Q: The target is a RadC-like JAB domain-containing protein from Actinomycetota.

Target sequence: MLETITPPIDVPRANLDPITTLSEKLAVFSLALMRPLRHETIVLCCDSSQRGVGIFAFDTKLKLTKIIDRIIGSAIKIESVATISLCTSRAGDSQLATDQSQFTTAKNRCQNAGITLTDWLLVAHGDVQILN

Starting binder: MRRSDERPAAVRVKITEEGQYIILWIYVPASMSDEEIEKLLLSKAQELAKKLGIKFIEIDVIIN

Predicted structure:
Amino acid sequence: MLETITPPIDVPRANLDPITTLSEKLAVFSLALMRPLRHETIVLCCDSSQRGVGIFAFDTKLKLTKIIDRIIGSAIKIESVATISLCTSRAGDSQLATDQSQFTTAKNRCQNAGITLTDWLLVAHGDVQILN
Amino acid sequence: MRRSDERPAAVRVKITEEGQYIILWIYVPASMSDEEIEKLLLSKAQELAKKLGIKFIEIDVIIN
């Protein structure tokens, strides 16, 4: 999907356009992802008006629970951050058996830091899955 | 109209040896060459580094 797709809509402008729909998030993540796809996690940070205020990438195969504290540490440096959305690309299957439990743990850690983790997009060749 | 006149471009800036990056994206004129876009994005990344007091390790330009 993401390797062969140009965004079907305009990519939301940083600091201006709300990023609210799956299609808008995919447009931003598609711009941010490495090509060809490799194992990485992209973090989209949004303010309380859902505008994109920062994007980080973590070039790692580590499980989400192993990197979530570093993700939070980076996101909180942006004063206006209210929510984060995640996109993890993988060479194999888009979703692994442990992903749901890791997402639940990550959501709780973000909540304790004052950040809402809204969703986690899991991307592989020809497949996108969404945890929310 | 905006889509025909402008296109998004991004720069990926490595900030740790462990593979952490900041990504910036802006719209540029659709007529701007890849070389001109690269120079603009490098300039924007350098401005960000100065503003944040961060030394960037590696800068990669991404053009779609």

A: All structures and binding outcomes here come from computation, not experiment.

Q: What happens with binder mutations Arg12 to Tyr, Gly19 to Tyr and Ile22 to Val?

A: A large predicted loss. Arg12 originally forms a salt bridge with target Glu40, which tyrosine cannot replace, while Gly19 and Ile22 meet target Asp59 and Phe56. No reliable pose emerges, so the cause is uncertain.

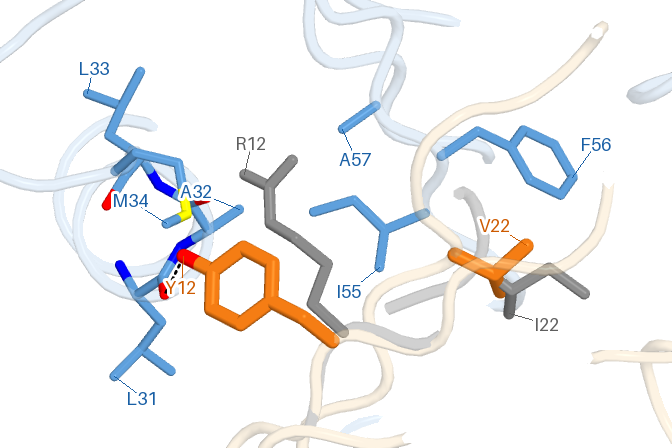
Arg12 to Tyr and Ile22 to Val near target Met34 and Phe56, with old side chains gray, new ones orange and target residues blue. Here and below, any dashes link polar atoms that lie close in one sampled model; some don't hold up in repeat predictions, and the text doesn't count them.

Q: And Arg2 to Phe, Ala10 to Met and Ile62 to Glu?

A: These are expected to reduce affinity. Met10 adds contact with target Ala32, but position 2 loses its salt bridge to target Asp10, and binder Ile23 and Trp25 lose packing against target Ala32 and Leu31.

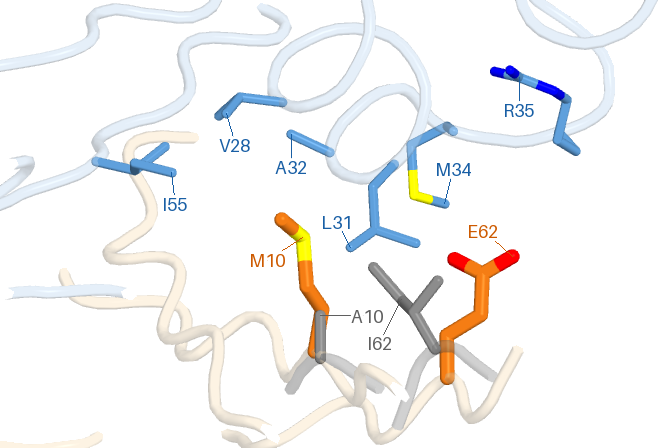
Ala10 to Met and Ile62 to Glu near target Leu31, Ala32 and Met34.

Q: Gly19 to Ile, Ile23 to Trp and Tyr27 to Arg?

A: They are predicted to diminish binding sharply, leaving no dependable pose. Tryptophan may be too bulky for Ile23's place against target Ala32 and Ile55, and Tyr27's ring against target Val11 and Arg13 is gone.

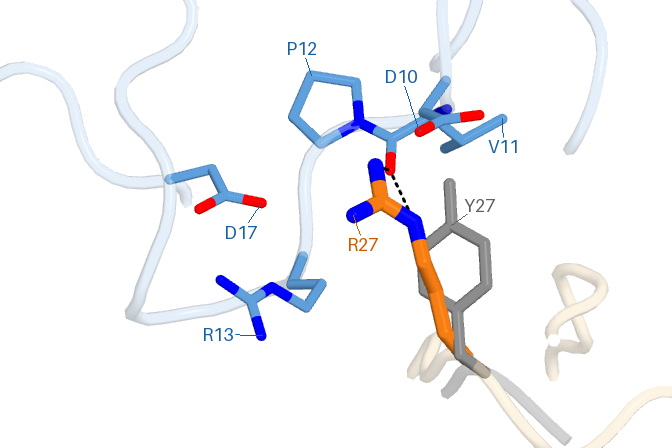
Tyr27 to Arg near target Val11 and Arg13.

Q: What about Arg12 to Glu, Ile23 to Trp and Asn64 to Gln?

A: Another large predicted loss. The binder cannot be placed reliably, but Glu12 might repel target Glu40, arginine's former partner, and Trp23 may again crowd the interface.

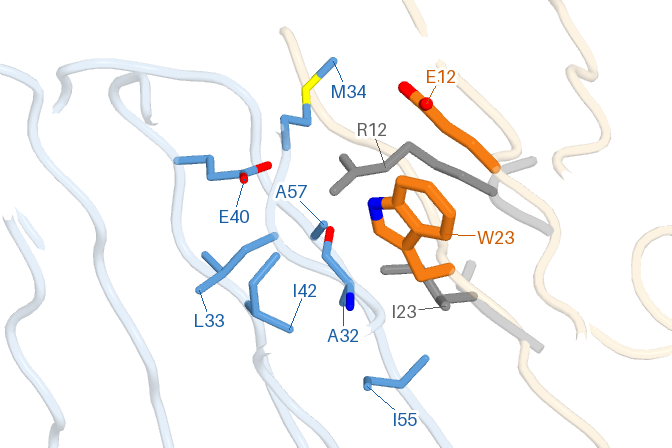
Ile23 to Trp and Arg12 to Glu near target Glu40 and Ile55.

Q: Met1 to Gly, Gln20 to Val and Leu48 to Phe?

A: A predicted gain, making this design the baseline. Val20 gives up a hydrogen bond to target Ser74 but still rests against target Phe58. On the binder's helix, Phe48 now reaches target Ile78, and Leu52 meets target Lys77 and Ile78. This broader nonpolar contact plausibly helps, though no mutation is isolated.

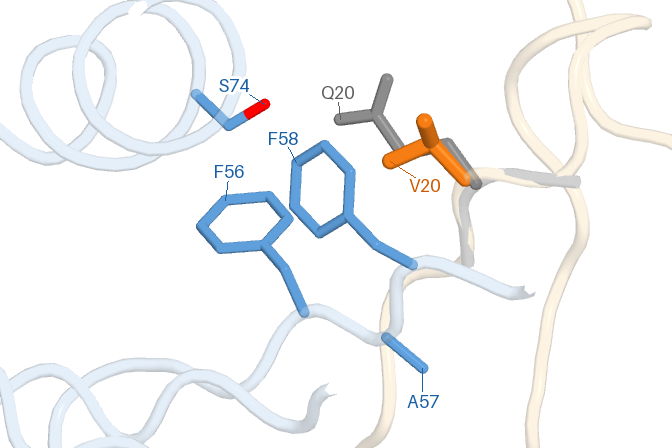
Gln20 to Val near target Phe58 and Ser74.

Q: Glu18 to Asp, Tyr21 to Ser and Lys44 to Ile?

A: The combination is predicted to be very harmful. Asp18 gains a salt bridge to target Arg70, but Ser21 keeps only the backbone hydrogen bond to target Ala57, without the ring's packing. Binder Phe48 also loses target Ile78.

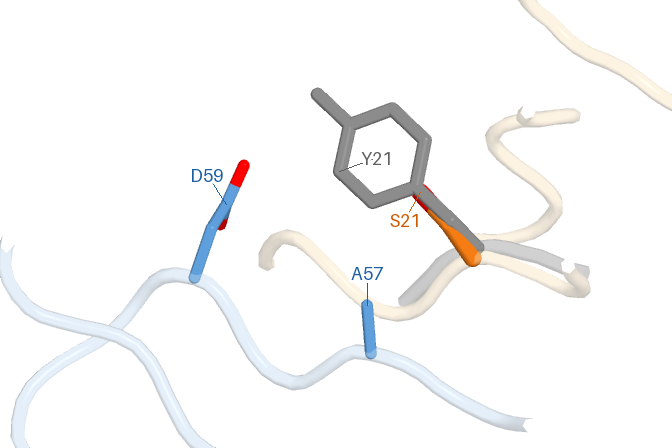
Tyr21 to Ser near target Ala57 and Asp59.

Q: How do Ala9 to Leu, Ala10 to Met and Arg12 to Tyr fare?

A: They are expected to reduce affinity greatly. No trustworthy pose shows why, though the salt bridge to target Glu40 is again impossible.

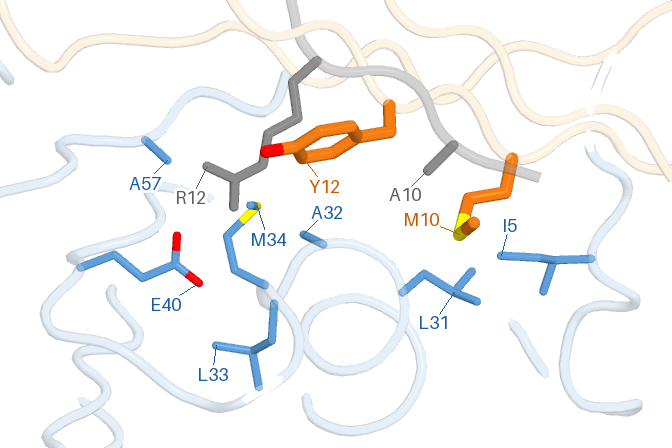
Arg12 to Tyr and Ala10 to Met near target Leu31 and Glu40.

Q: Arg2 to Met, Val20 to Arg and Leu52 to Met?

A: A steep predicted loss, with the pose unresolved. Charged arginine may suit target Phe58 poorly compared with valine, and Met52 may disturb the packing at target Lys77 and Ile78.

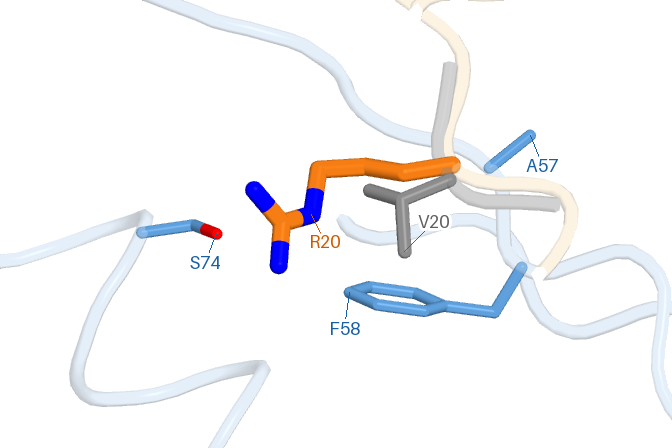
Val20 to Arg near target Phe58.

Q: Ala10 to Phe, Glu18 to Leu and Tyr21 to Ser?

A: These are predicted to diminish binding greatly. Phe10 still meets target Leu31, but binder Trp25 no longer does, suggesting crowding. Position 21 loses packing against target Ala57, and binder Gly19 loses its backbone hydrogen bond to target Asp59.

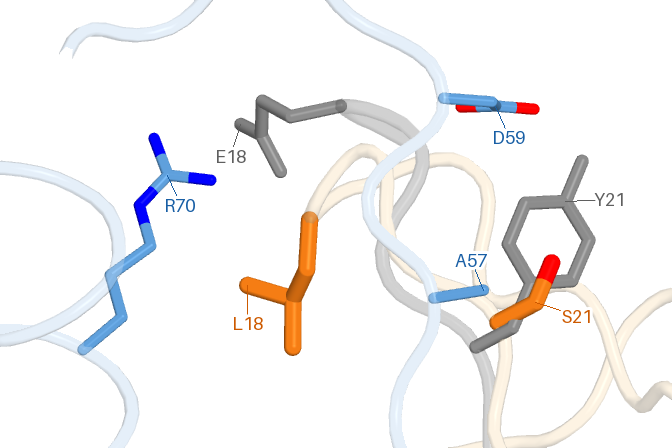
Tyr21 to Ser and Glu18 to Leu near target Ala57 and Arg70.

Q: What of Gly1 to Arg, Tyr21 to Asp and Tyr27 to Lys?

A: A large predicted loss. Lys27 trades tyrosine's packing and hydrogen bond at target Val11 for a salt bridge to target Asp10. Asp21 loses packing against target Ala57 and may repel target Asp59.

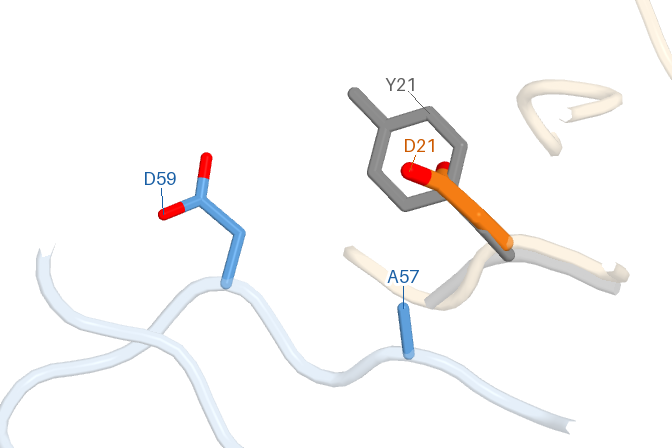
Tyr21 to Asp near target Ala57 and Asp59.

Q: Ile22 to Met, Trp25 to Ala and Asn64 to Tyr?

A: This set is predicted to be harmful. Trp25 hydrogen-bonds to the backbone of target Pro12 and covers target Ala14, Val28, Leu31 and Ile55, a hydrophobic patch alanine hardly reaches. Tyr64 also loses asparagine's hydrogen bonds to the target backbone, while Met22 retains target Phe56.

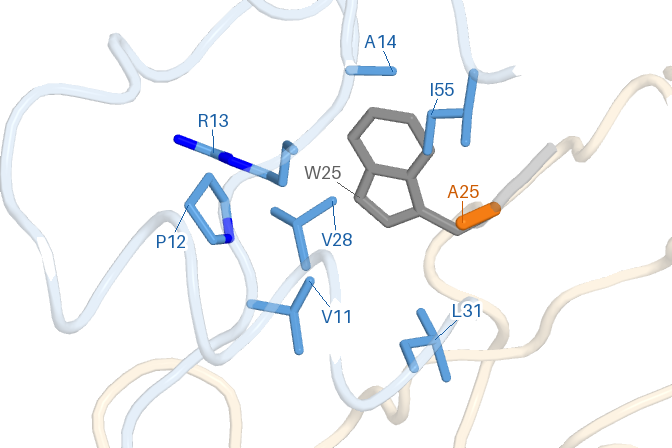
Trp25 to Ala near target Ala14, Val28, Leu31 and Ile55.

Q: Arg2 to Trp, Phe48 to Arg and Asn64 to Asp?

A: They are expected to reduce affinity substantially. Arg48 hydrogen-bonds to the backbone of target Val53, but both it and binder Leu52 miss target Ile78, so lost hydrophobic packing may be responsible. Asp64 also drops asparagine's hydrogen bonds, and Trp2 only grazes target Asp10.

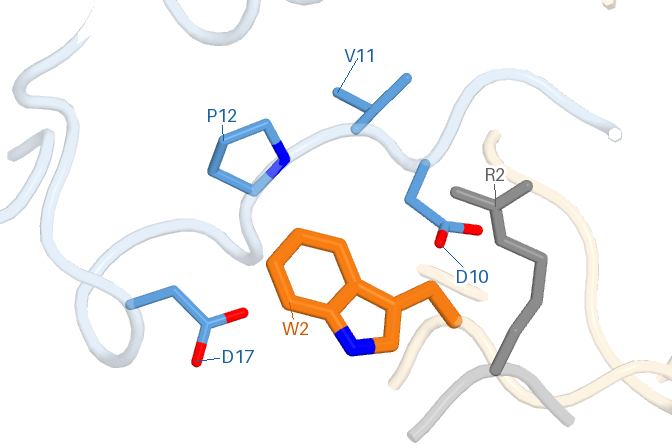
Arg2 to Trp near target Asp10, with the old binder laid onto the new pose.

Q: Pro8 to Leu, Thr16 to Ser and Ile54 to Val?

A: These are predicted to boost binding strongly, and all enter the baseline. Leu8 keeps proline's partners, target Val11 and Leu31, perhaps filling that nonpolar space better. Val54 newly contacts target Lys77, while binder Trp25 and Val61 gain target Val11 and Met34, respectively. Ser16 makes no lasting contact, but individual contributions remain unknown.

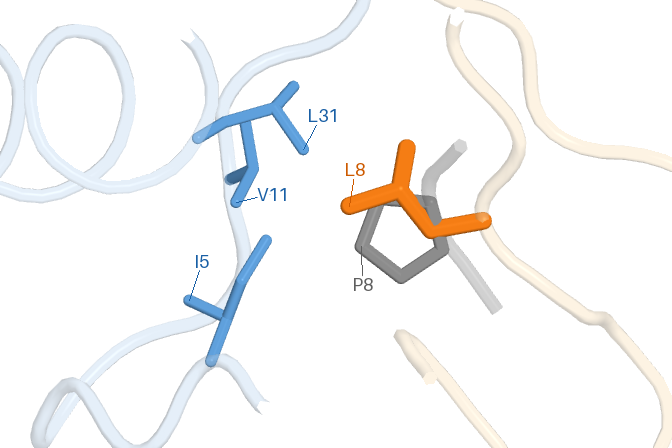
Pro8 to Leu near target Val11 and Leu31.

Q: And Arg3 to Gln, Ala10 to Val and Ile22 to Val?

A: A predicted loss. The valines retain target Leu31 and Phe56, so their own contacts do not explain it. The effect may be indirect, as binder Trp25 and Tyr27 both lose packing against target Val11.

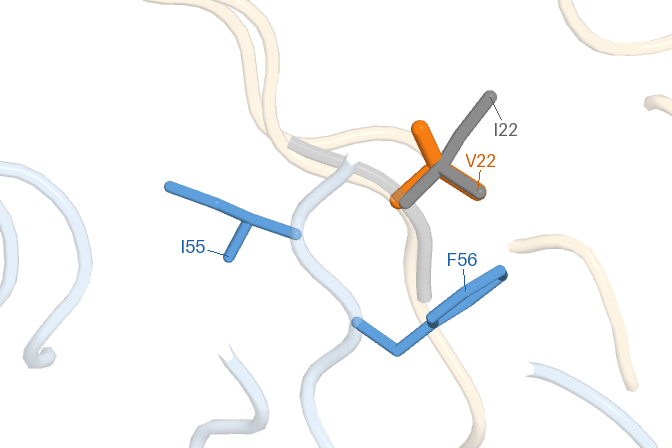
Ile22 to Val near target Ile55 and Phe56.

Q: Glu18 to Asp, Glu47 to Asp and Ala49 to Thr?

A: They are predicted to be harmless but no improvement, so the baseline stays. Asp18 forms a salt bridge with target Arg70, perhaps offset by binder Leu52 and Val54 losing target Lys77.

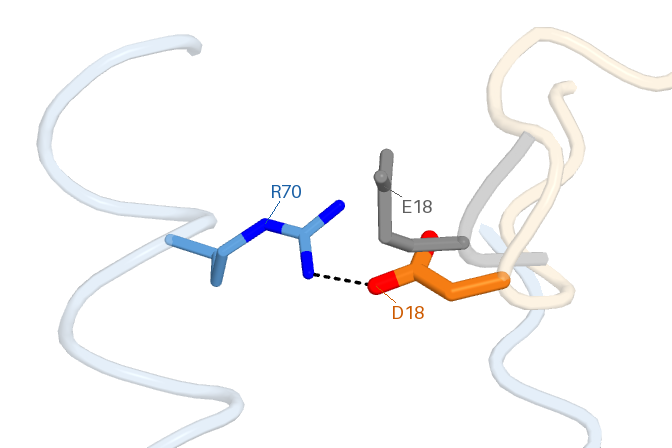
Glu18 to Asp near target Arg70.

Q: Glu18 to Asp, Tyr21 to Ser and Phe56 to Ile?

A: Predicted binding is essentially unchanged, and the baseline stands. Asp18 again pairs with target Arg70, and Ser21 loses packing but keeps the backbone bond to target Ala57. Tyr21's ring thus seems dispensable here, despite the earlier losses in designs carrying serine.

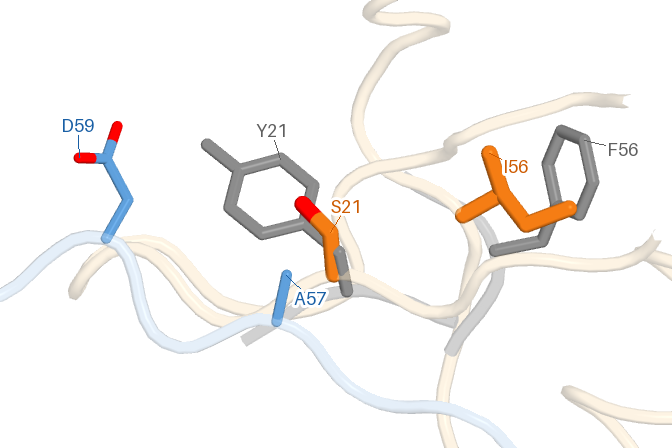
Binder mutations Tyr21 to Ser and Phe56 to Ile, with target Ala57 and Asp59.

Q: Tyr27 to Glu, Asp34 to Thr and Asn64 to His?

A: A large predicted loss. His64 gains target Pro7 and Leu31, but Glu27 loses both packing and the hydrogen bond at target Val11. An acid probably substitutes poorly for the ring there.

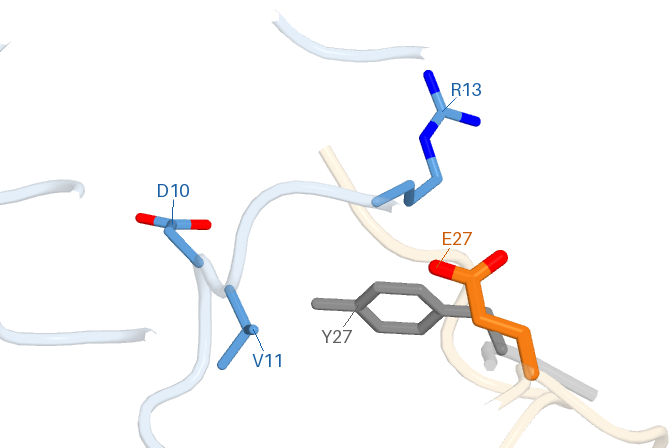
Tyr27 to Glu near target Asp10, Val11 and Arg13.

Q: Which design is best overall?

A: The one combining Met1 to Gly, Pro8 to Leu, Thr16 to Ser, Gln20 to Val, Leu48 to Phe and Ile54 to Val. It has a confidently modelled interface and a large predicted gain over the start.

Final binder: GRRSDERLAAVRVKISEEGVYIILWIYVPASMSDEEIEKLLLSKAQEFAKKLGVKFIEIDVIIN

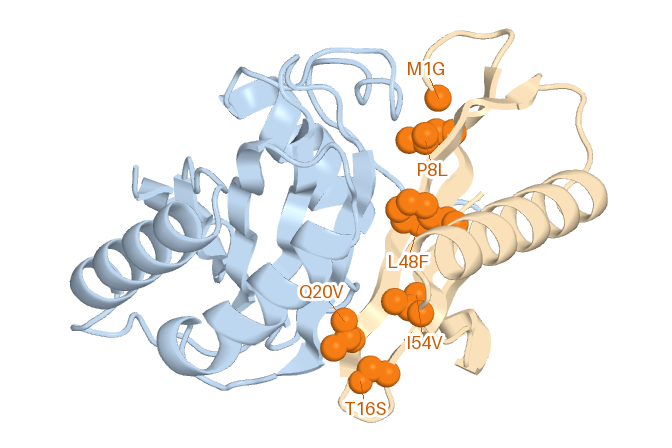
The final complex, with the target pale blue, the binder pale orange and side chains that differ from the start as orange spheres.

Q: What does this target want from a binder?

A: The predictions favor a strand whose Gly19, Tyr21 and Ile23 pair backbone to backbone with target Asp59, Ala57 and Ile55, while nonpolar Val20 and Ile22 meet target Phe58 and Phe56. They also favor aromatic Trp25 and Tyr27, with Leu8 and a small Ala10, over the patch around target Val11 and Leu31. Positive Arg12 complements target Glu40, and hydrophobic Phe48, Leu52 and Val54 cover target Lys77 and Ile78.

They disfavor bulk at binder positions 10, 19 and 23, charge at 20, 27 and 48, and removing Arg12 or Trp25. Because the mutations come in groups, each preference is an inference.